The target was a DUF3800 domain-containing protein from the Terrabacteria group.

Target sequence: MRTAYVDESEPGGGLDHTVYVLAAVVITSEESESARAAIRDATPRRMRKLHWYEALRAQRISWLDLLRRAVEVVVVRYDGAAARVERRRRHCLERLVWELERHAVDRLVLESRGRAGDDGDRSMLDALRRRGVGRRIRHEHIRGEDEPLTALADLACGAHMAGYDRAVDATVILVN

Starting minibinder sequence: MESELERKLRLFADRMASRVSDAELDRALVDFYLSYRNNGGNGASAEEFADKWARRARRLRRRR

Folding the sequences together gives this model.
């Protein structure tokens, strides 16, 4: 079984309405506990969770090695006309689900954005299923604090935003 | 606490910090990490890699 853990990034703290990023890190069931252990071992005791923007440069780069545990890293970037965040996210999520299905992903784990945001994601995913996209993928929303593996998606987002895609062997897809 | 990879990256960054711009440092760190990864940790020392990288960067800047 393959599970995709997803995180998002909005450049400029959300002030740049022309860009949006979703990153997915695909982990097998067989690798999951080993990856959780590696994340815990790499997390400084002063931190509650690995987070790209709370680390110094050398530490950030060392964390990229954790992404080698993934069978795929997929980054979908919206870079186009200015739009509301939900429209930019929809473009990214639609393409991401299509890509994940091609990578035999069975589960899609999204970090909760509150009830309204989660309902919006569900509506987008339901619409995709009616179009025949992602019918085999079951989705769920979780709290990031409940799943260490979401840190890998955070690292993938951070790496992409810093220009380190080649260090993580990421598949980068542009949408507009 | 600090892994071997993290230590090597820190030493490399320290050696590069006065020799290159911030943008160059990011590229150099990624290059060093990839060298480390691709050679199973047996690549050039942080010092040797830093000296080679900085020298190459100076050559490229001089041609422009």
């Amino acid at each position: 079984m393959r599970t995709a853990y997803v995180d998002e990034s909005e450049p400029g703290g959300g002030l740049d309405h022309t860009v949006y990023v979703l990153a997915a890190v695909v982990i097998t069931s067989e690798e999951s506990e080993s990856a959780r252990a590696a994340i815990r071992d790499a997390t400084p005791r002063r931190m509650r969770k690995l987070h790209w923007y709370e680390a110094l440069r050398a530490q950030r780069i060392s964390w990229l090695d954790l992404l080698r545990r993934a069978v795929e890293v997929v980054v979908v970037r919206y870079d186009g006309a200015a739009a509301r965040v939900e429209r930019r996210r929809r473009h990214c999520l639609e393409r991401l689900v299509w890509e994940l299905e091609r990578h035999a992903v069975d589960r899609l784990v999204l970090e909760s954005r509150g009830r309204a945001g989660d309902d919006g994601d569900r509506s987008m995913l339901d619409a995709l299923r009616r179009r025949g996209v992602g019918r085999r993928i079951r989705h769920e929303h979780i709290r990031g604090e409940d799943e260490p593996l979401t840190a890998l998606a955070d690292l993938a987002c951070g790496a992409h935003m810093a220009g380190y895609d080649r260090a993580v062997d990421a598949t980068v897809i542009l949408v507009n | 606490m600090e892994s071997e990879l993290e230590r090597k990256l820190r030493l490399f960054a320290d050696r590069m910090a006065s020799r290159v711009s911030d943008a160059e440092l990011d590229r150099a760190l990624v290059d060093f990490y990839l060298s480390y990864r691709n050679n199973g940790g047996n690549g050039a020392s942080a010092e040797e890699f830093a000296d080679k990288w900085a020298r190459r960067a100076r050559r490229l800047r001089r041609r422009r």

All structures and binding effects here were model predictions, so experiments might show something different.

The first mutant changed V to I at position 30, in the binder's second helix, where valine rested against the target's Y164 and R166. Predicted affinity was much higher, and this became the running best. Isoleucine kept those contacts and also reached target I61 and A167. Its extra carbon probably filled a hydrophobic space that valine had left open, while preserving the branched shape.

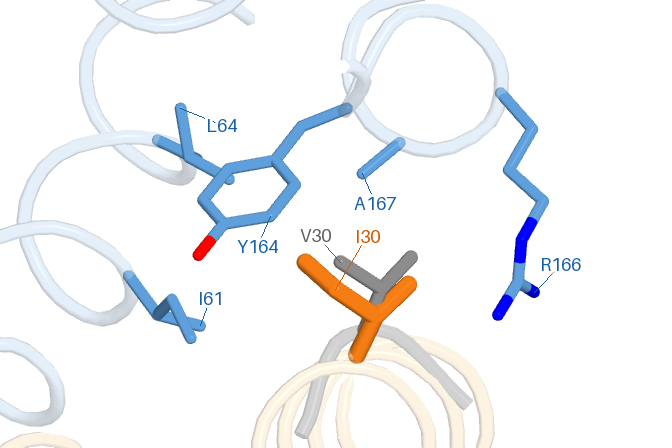
V to I at position 30, with the old side chain in gray, the new one in orange, and target I61, L64, Y164, R166 and A167 in blue. These views use one predicted model apiece and draw its polar contacts as dashes; only those that persist from model to model count as bonds in the text.

Further along that helix came R to Y at position 37. The arginine had a salt bridge to target D169 and a hydrogen bond to the backbone of target A167, and it lay against target R68 despite their like charges. The predicted effect was strongly negative, and the replacement was dropped. The mutant could not be placed reliably on the target, so its contacts were unknown, but a rigid, neutral ring would be unlikely to reproduce arginine's polar interactions.

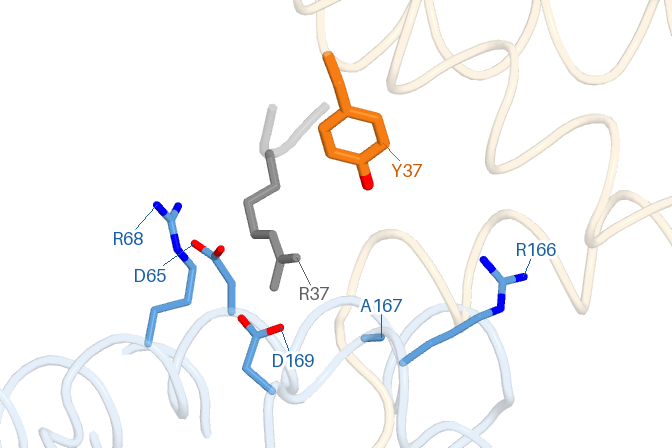
R to Y at position 37, overlaid on the earlier design's pose, with target D65, R68, A167 and D169.

The next mutant carried L to F at position 29, where leucine touched target R57 and I61 from the second helix. This was predicted to weaken binding greatly, leaving the running best unchanged. No dependable binding arrangement emerged. The aromatic ring may have been too bulky for the space beside those target residues.

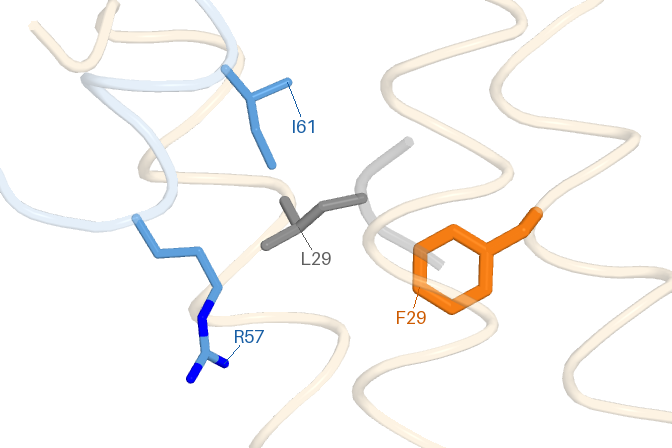
L to F at position 29, overlaid on the earlier design's pose, with target R57 and I61.

In the binder's N-terminal loop, M to P at position 1 replaced a residue that only grazed target D41. The predicted effect was positive, and P1 joined I30 in the running best. Proline made no lasting contact with the target, so the contacts did not explain the gain. A less flexible lead-in to the first helix was one possibility.

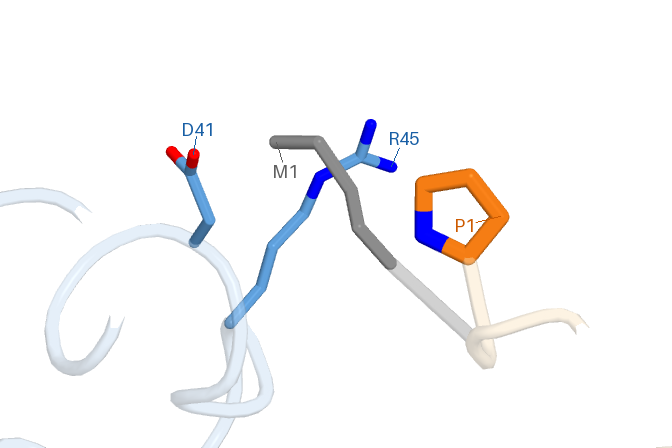
M to P at position 1, with target D41 and R45.

Back in the second helix, D to Y at position 26 replaced an aspartate that formed a salt bridge with target R57 and sat against target Y164, hydrogen bonding to it. Predicted affinity was much lower, so D26 stayed. The model gave no trustworthy placement for this mutant. Losing the negative charge beside the target arginine was a likely cause, perhaps compounded by the size of the ring.

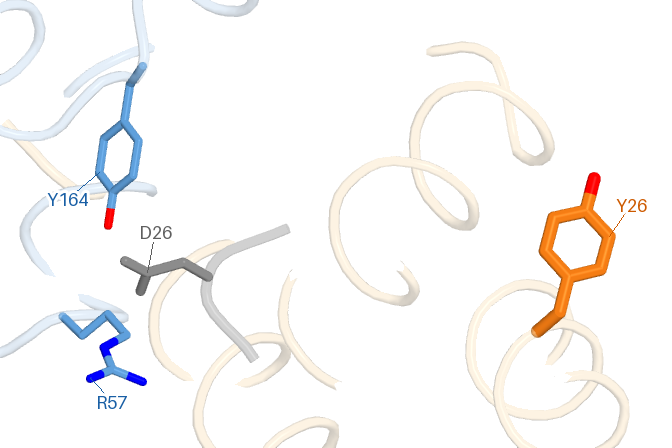
D to Y at position 26, overlaid on the earlier design's pose, with target R57 and Y164.

D to I at position 31 changed another aspartate on that helix, this one paired with target R166 in a salt bridge. The replacement was predicted to weaken binding sharply and was discarded. Isoleucine found no stable partner on the target. Elsewhere, binder D26 lost its hydrogen bond and packing with target Y164, and binder L5 came away from target D65. The salt bridge may therefore have helped hold the whole binder in position, which a hydrophobic side chain could not do here.

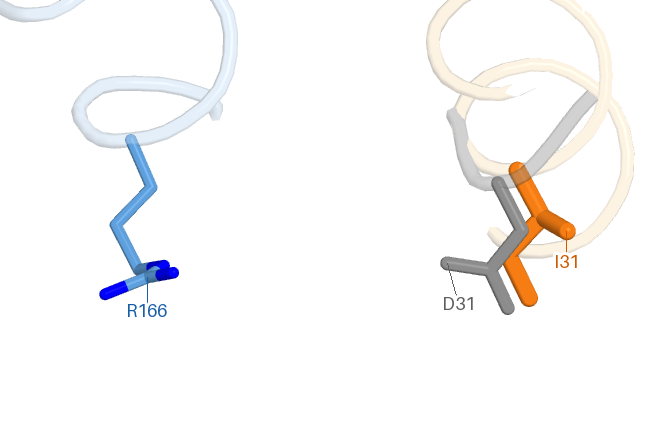
D to I at position 31, with target R166.

Another mutant had D to E at position 26, the aspartate that engaged both target R57 and Y164. The predicted effect was large and negative, and aspartate was again retained. Glutamate still touched and hydrogen bonded to target Y164, but the salt bridge was gone. Binder L25 also lost target R57, while binder I30 lost target R166 and A167. Negative charge alone was evidently insufficient. Together with the tyrosine result, this suggested that the site needed a carboxylate held at aspartate's short reach.

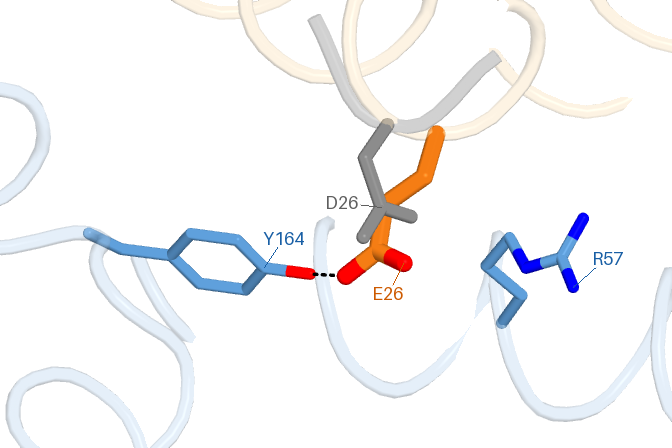
D to E at position 26, with target R57 and Y164.

In the first helix, E to R at position 6 reversed the charge of a residue that contacted target Q59 and S62 and hydrogen bonded to the former. Predicted affinity fell steeply, and E6 was kept. Arginine touched the same residues but made no hydrogen bond. Binder L34 gained contact with target R166, while binder D22 lost a salt bridge to target R57. The missing polar interactions probably mattered, and extra positive charge may also have been unwelcome near an arginine-rich target surface.

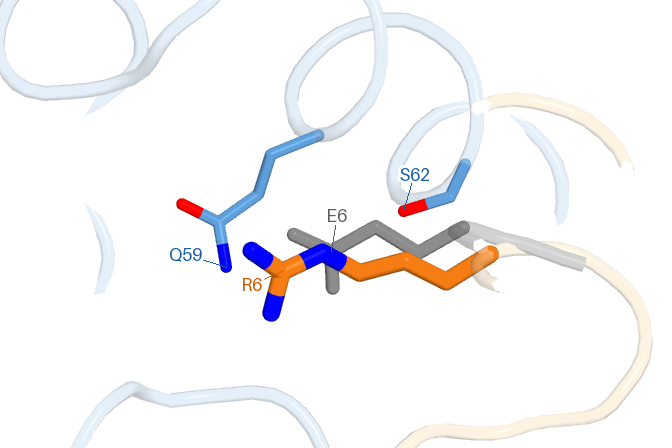
E to R at position 6, with target Q59 and S62.

R to H at position 37 revisited the arginine that lay along target R68 and bonded to target D169 and the A167 backbone. This was predicted to weaken binding and was not carried forward. Histidine stayed against target R68 and made a hydrogen bond to target D65, but lost the links to A167 and D169. Binder L5 and Y33 also stopped packing against target D65. Being shorter and mostly neutral, histidine probably could not replace arginine's reach and charge, though its new bond may have compensated in part.

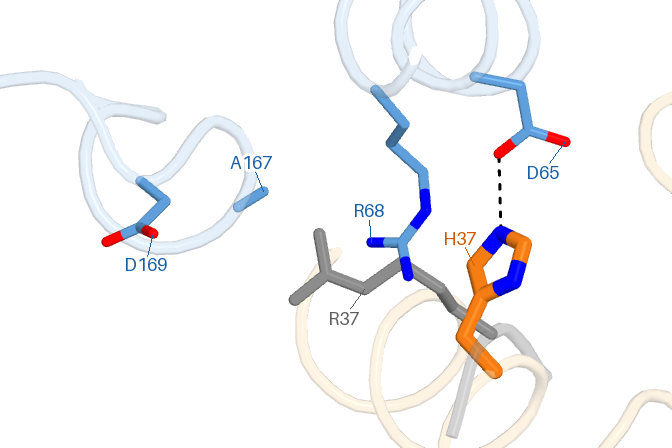
R to H at position 37, with target D65, R68, A167 and D169.

I to V at position 30 restored the starting residue, now with P1 present, in place of the isoleucine that contacted target I61, Y164, R166 and A167. Predicted affinity was far lower than for the running best, which kept I30. Valine again reached only target Y164 and R166. This supported the idea that the added packing against I61 and A167 was what made isoleucine valuable.

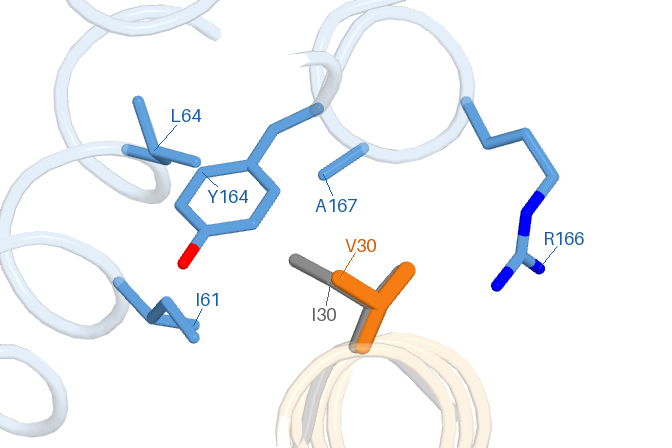
I to V at position 30, with target I61, L64, Y164, R166 and A167.

Next was L to I at position 5, where leucine leaned on target S62 and D65 from the first helix. The predicted effect was negative, so leucine remained. Isoleucine only brushed S62 and no longer met D65. Since the two side chains are isomers, shape was the likely reason: isoleucine branches closer to the backbone and puts less bulk at its far end.

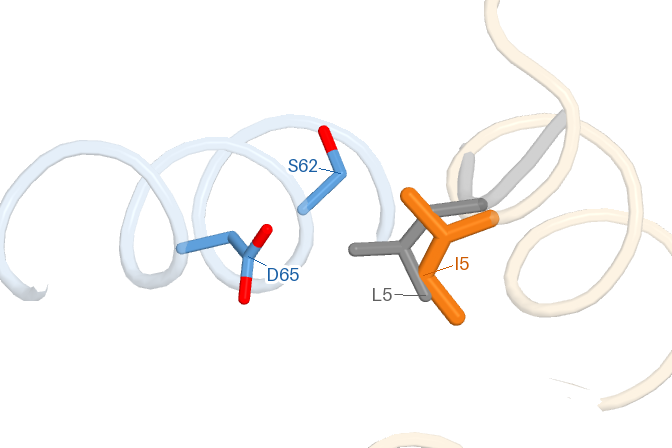
L to I at position 5, with target S62 and D65.

A to F at position 28 altered a second-helix residue with no persistent target contact. The replacement was predicted to weaken binding substantially and was set aside. Phenylalanine did not engage the target either, yet binder D26 lost its hydrogen bond and packing with target Y164, and binder I30 lost target R166. The effect seemed indirect, perhaps because making room for the ring shifted the helix carrying those residues.

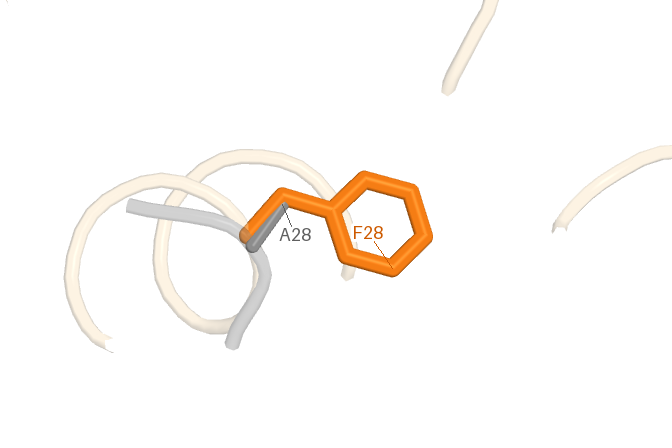
A to F at position 28, with no target residue near enough to be drawn.

R to G at position 37 removed the side chain that reached target R68, A167 and D169. Predicted affinity dropped a long way, and the running best stood. The mutant's position on the target was too uncertain to read contacts from. Glycine could supply none of arginine's side-chain interactions and may also have loosened the helix. With tyrosine, histidine and glycine all faring worse, the simplest inference was a need for a long, positively charged hydrogen bond donor.

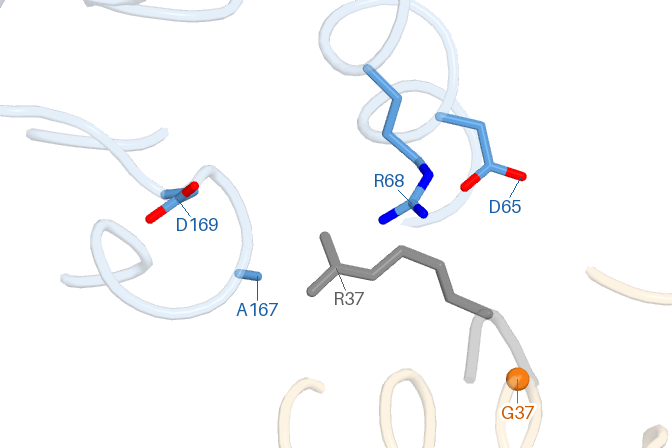
R to G at position 37, overlaid on the earlier design's pose, with target D65, R68, A167 and D169.

L to S at position 29 replaced the leucine lying against target R57 and I61. This was predicted to strengthen binding, and S29 entered the running best alongside P1 and I30. Serine made only glancing contact with those target residues, but the surrounding interface adjusted. Binder R27 gained a backbone hydrogen bond with target R166, binder E6 traded contact with target S62 for A58, and binder D22 lost its salt bridge to target R57. Given the phenylalanine result, this position may have been crowded, with a smaller side chain letting the binder settle more favorably.

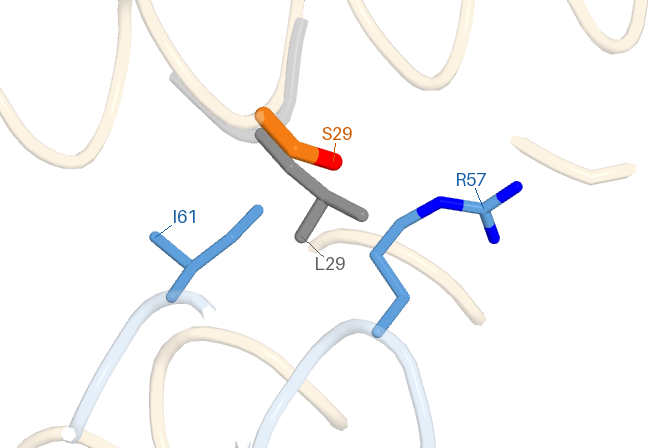
L to S at position 29, with target R57 and I61.

In the first helix, R to Q at position 10 changed an arginine that only skimmed target A58. The predicted effect was strongly negative, so R10 was retained. Glutamine made the same faint contact, leaving no explanation at the interface. Arginine might have contributed through longer-range electrostatics or the binder's own stability.

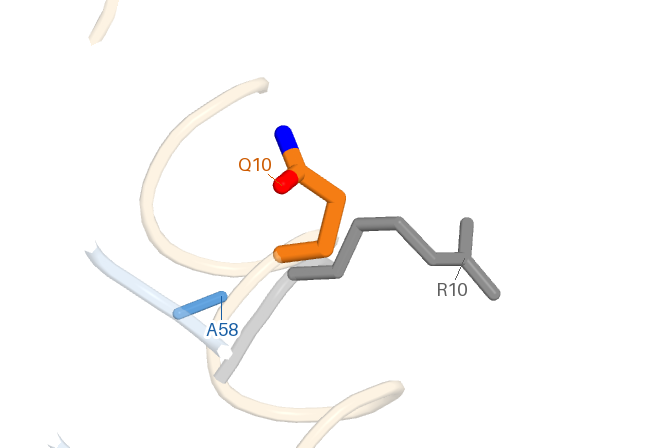
R to Q at position 10, with target A58.

K to S at position 8 replaced a first-helix lysine that had no regular partner on the target. Predicted affinity was essentially unchanged, and the running best kept K8. Serine likewise stayed clear of the target, although binder E6 regained contact with target S62. The lysine side chain probably contributed little to the modelled interaction.

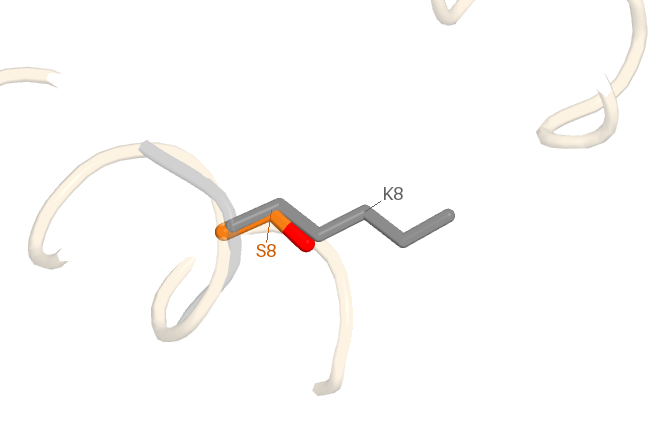
K to S at position 8, with no target residue near enough to be drawn.

The best design overall combined M to P at position 1, L to S at position 29 and V to I at position 30. Its predicted affinity was much higher than that of the starting design, and its interface was modelled with confidence.

Final sequence: PESELERKLRLFADRMASRVSDAELDRASIDFYLSYRNNGGNGASAEEFADKWARRARRLRRRR

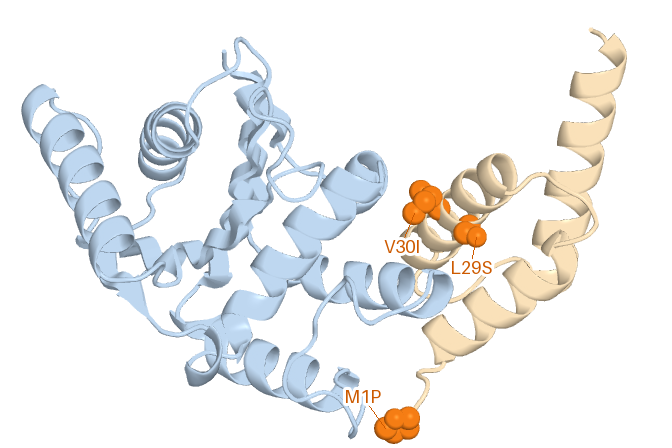
The whole final complex, with the target in pale blue, the binder in pale orange and the side chains that differ from the start as orange spheres.

Taken together, the predictions favored a hydrophobic center flanked by well-placed charges. On the binder's second helix, that meant isoleucine at position 30 against target I61, Y164, R166 and A167, with a small residue, serine, at position 29. Around it they favored aspartate at position 26 for target R57, aspartate at position 31 for target R166, and arginine at position 37 for target D169 and the A167 backbone. On the first helix, they preferred leucine at position 5 against target S62 and D65, and glutamate at position 6 beside target A58 and Q59. Binder L9, L25, R27, Y33 and L34 completed the interface, with Y33 hydrogen bonding to target D65, but no alternatives were tried there.

The predictions also favored binder P1 and R10, for reasons the contacts did not reveal. They went against aromatic rings at binder positions 26, 28, 29 and 37, a positive charge at position 6, and removal of the salt bridges at positions 26, 31 and 37. Even conservative replacements were disfavored where they changed a side chain's reach, as with glutamate at position 26, valine at position 30 and isoleucine at position 5.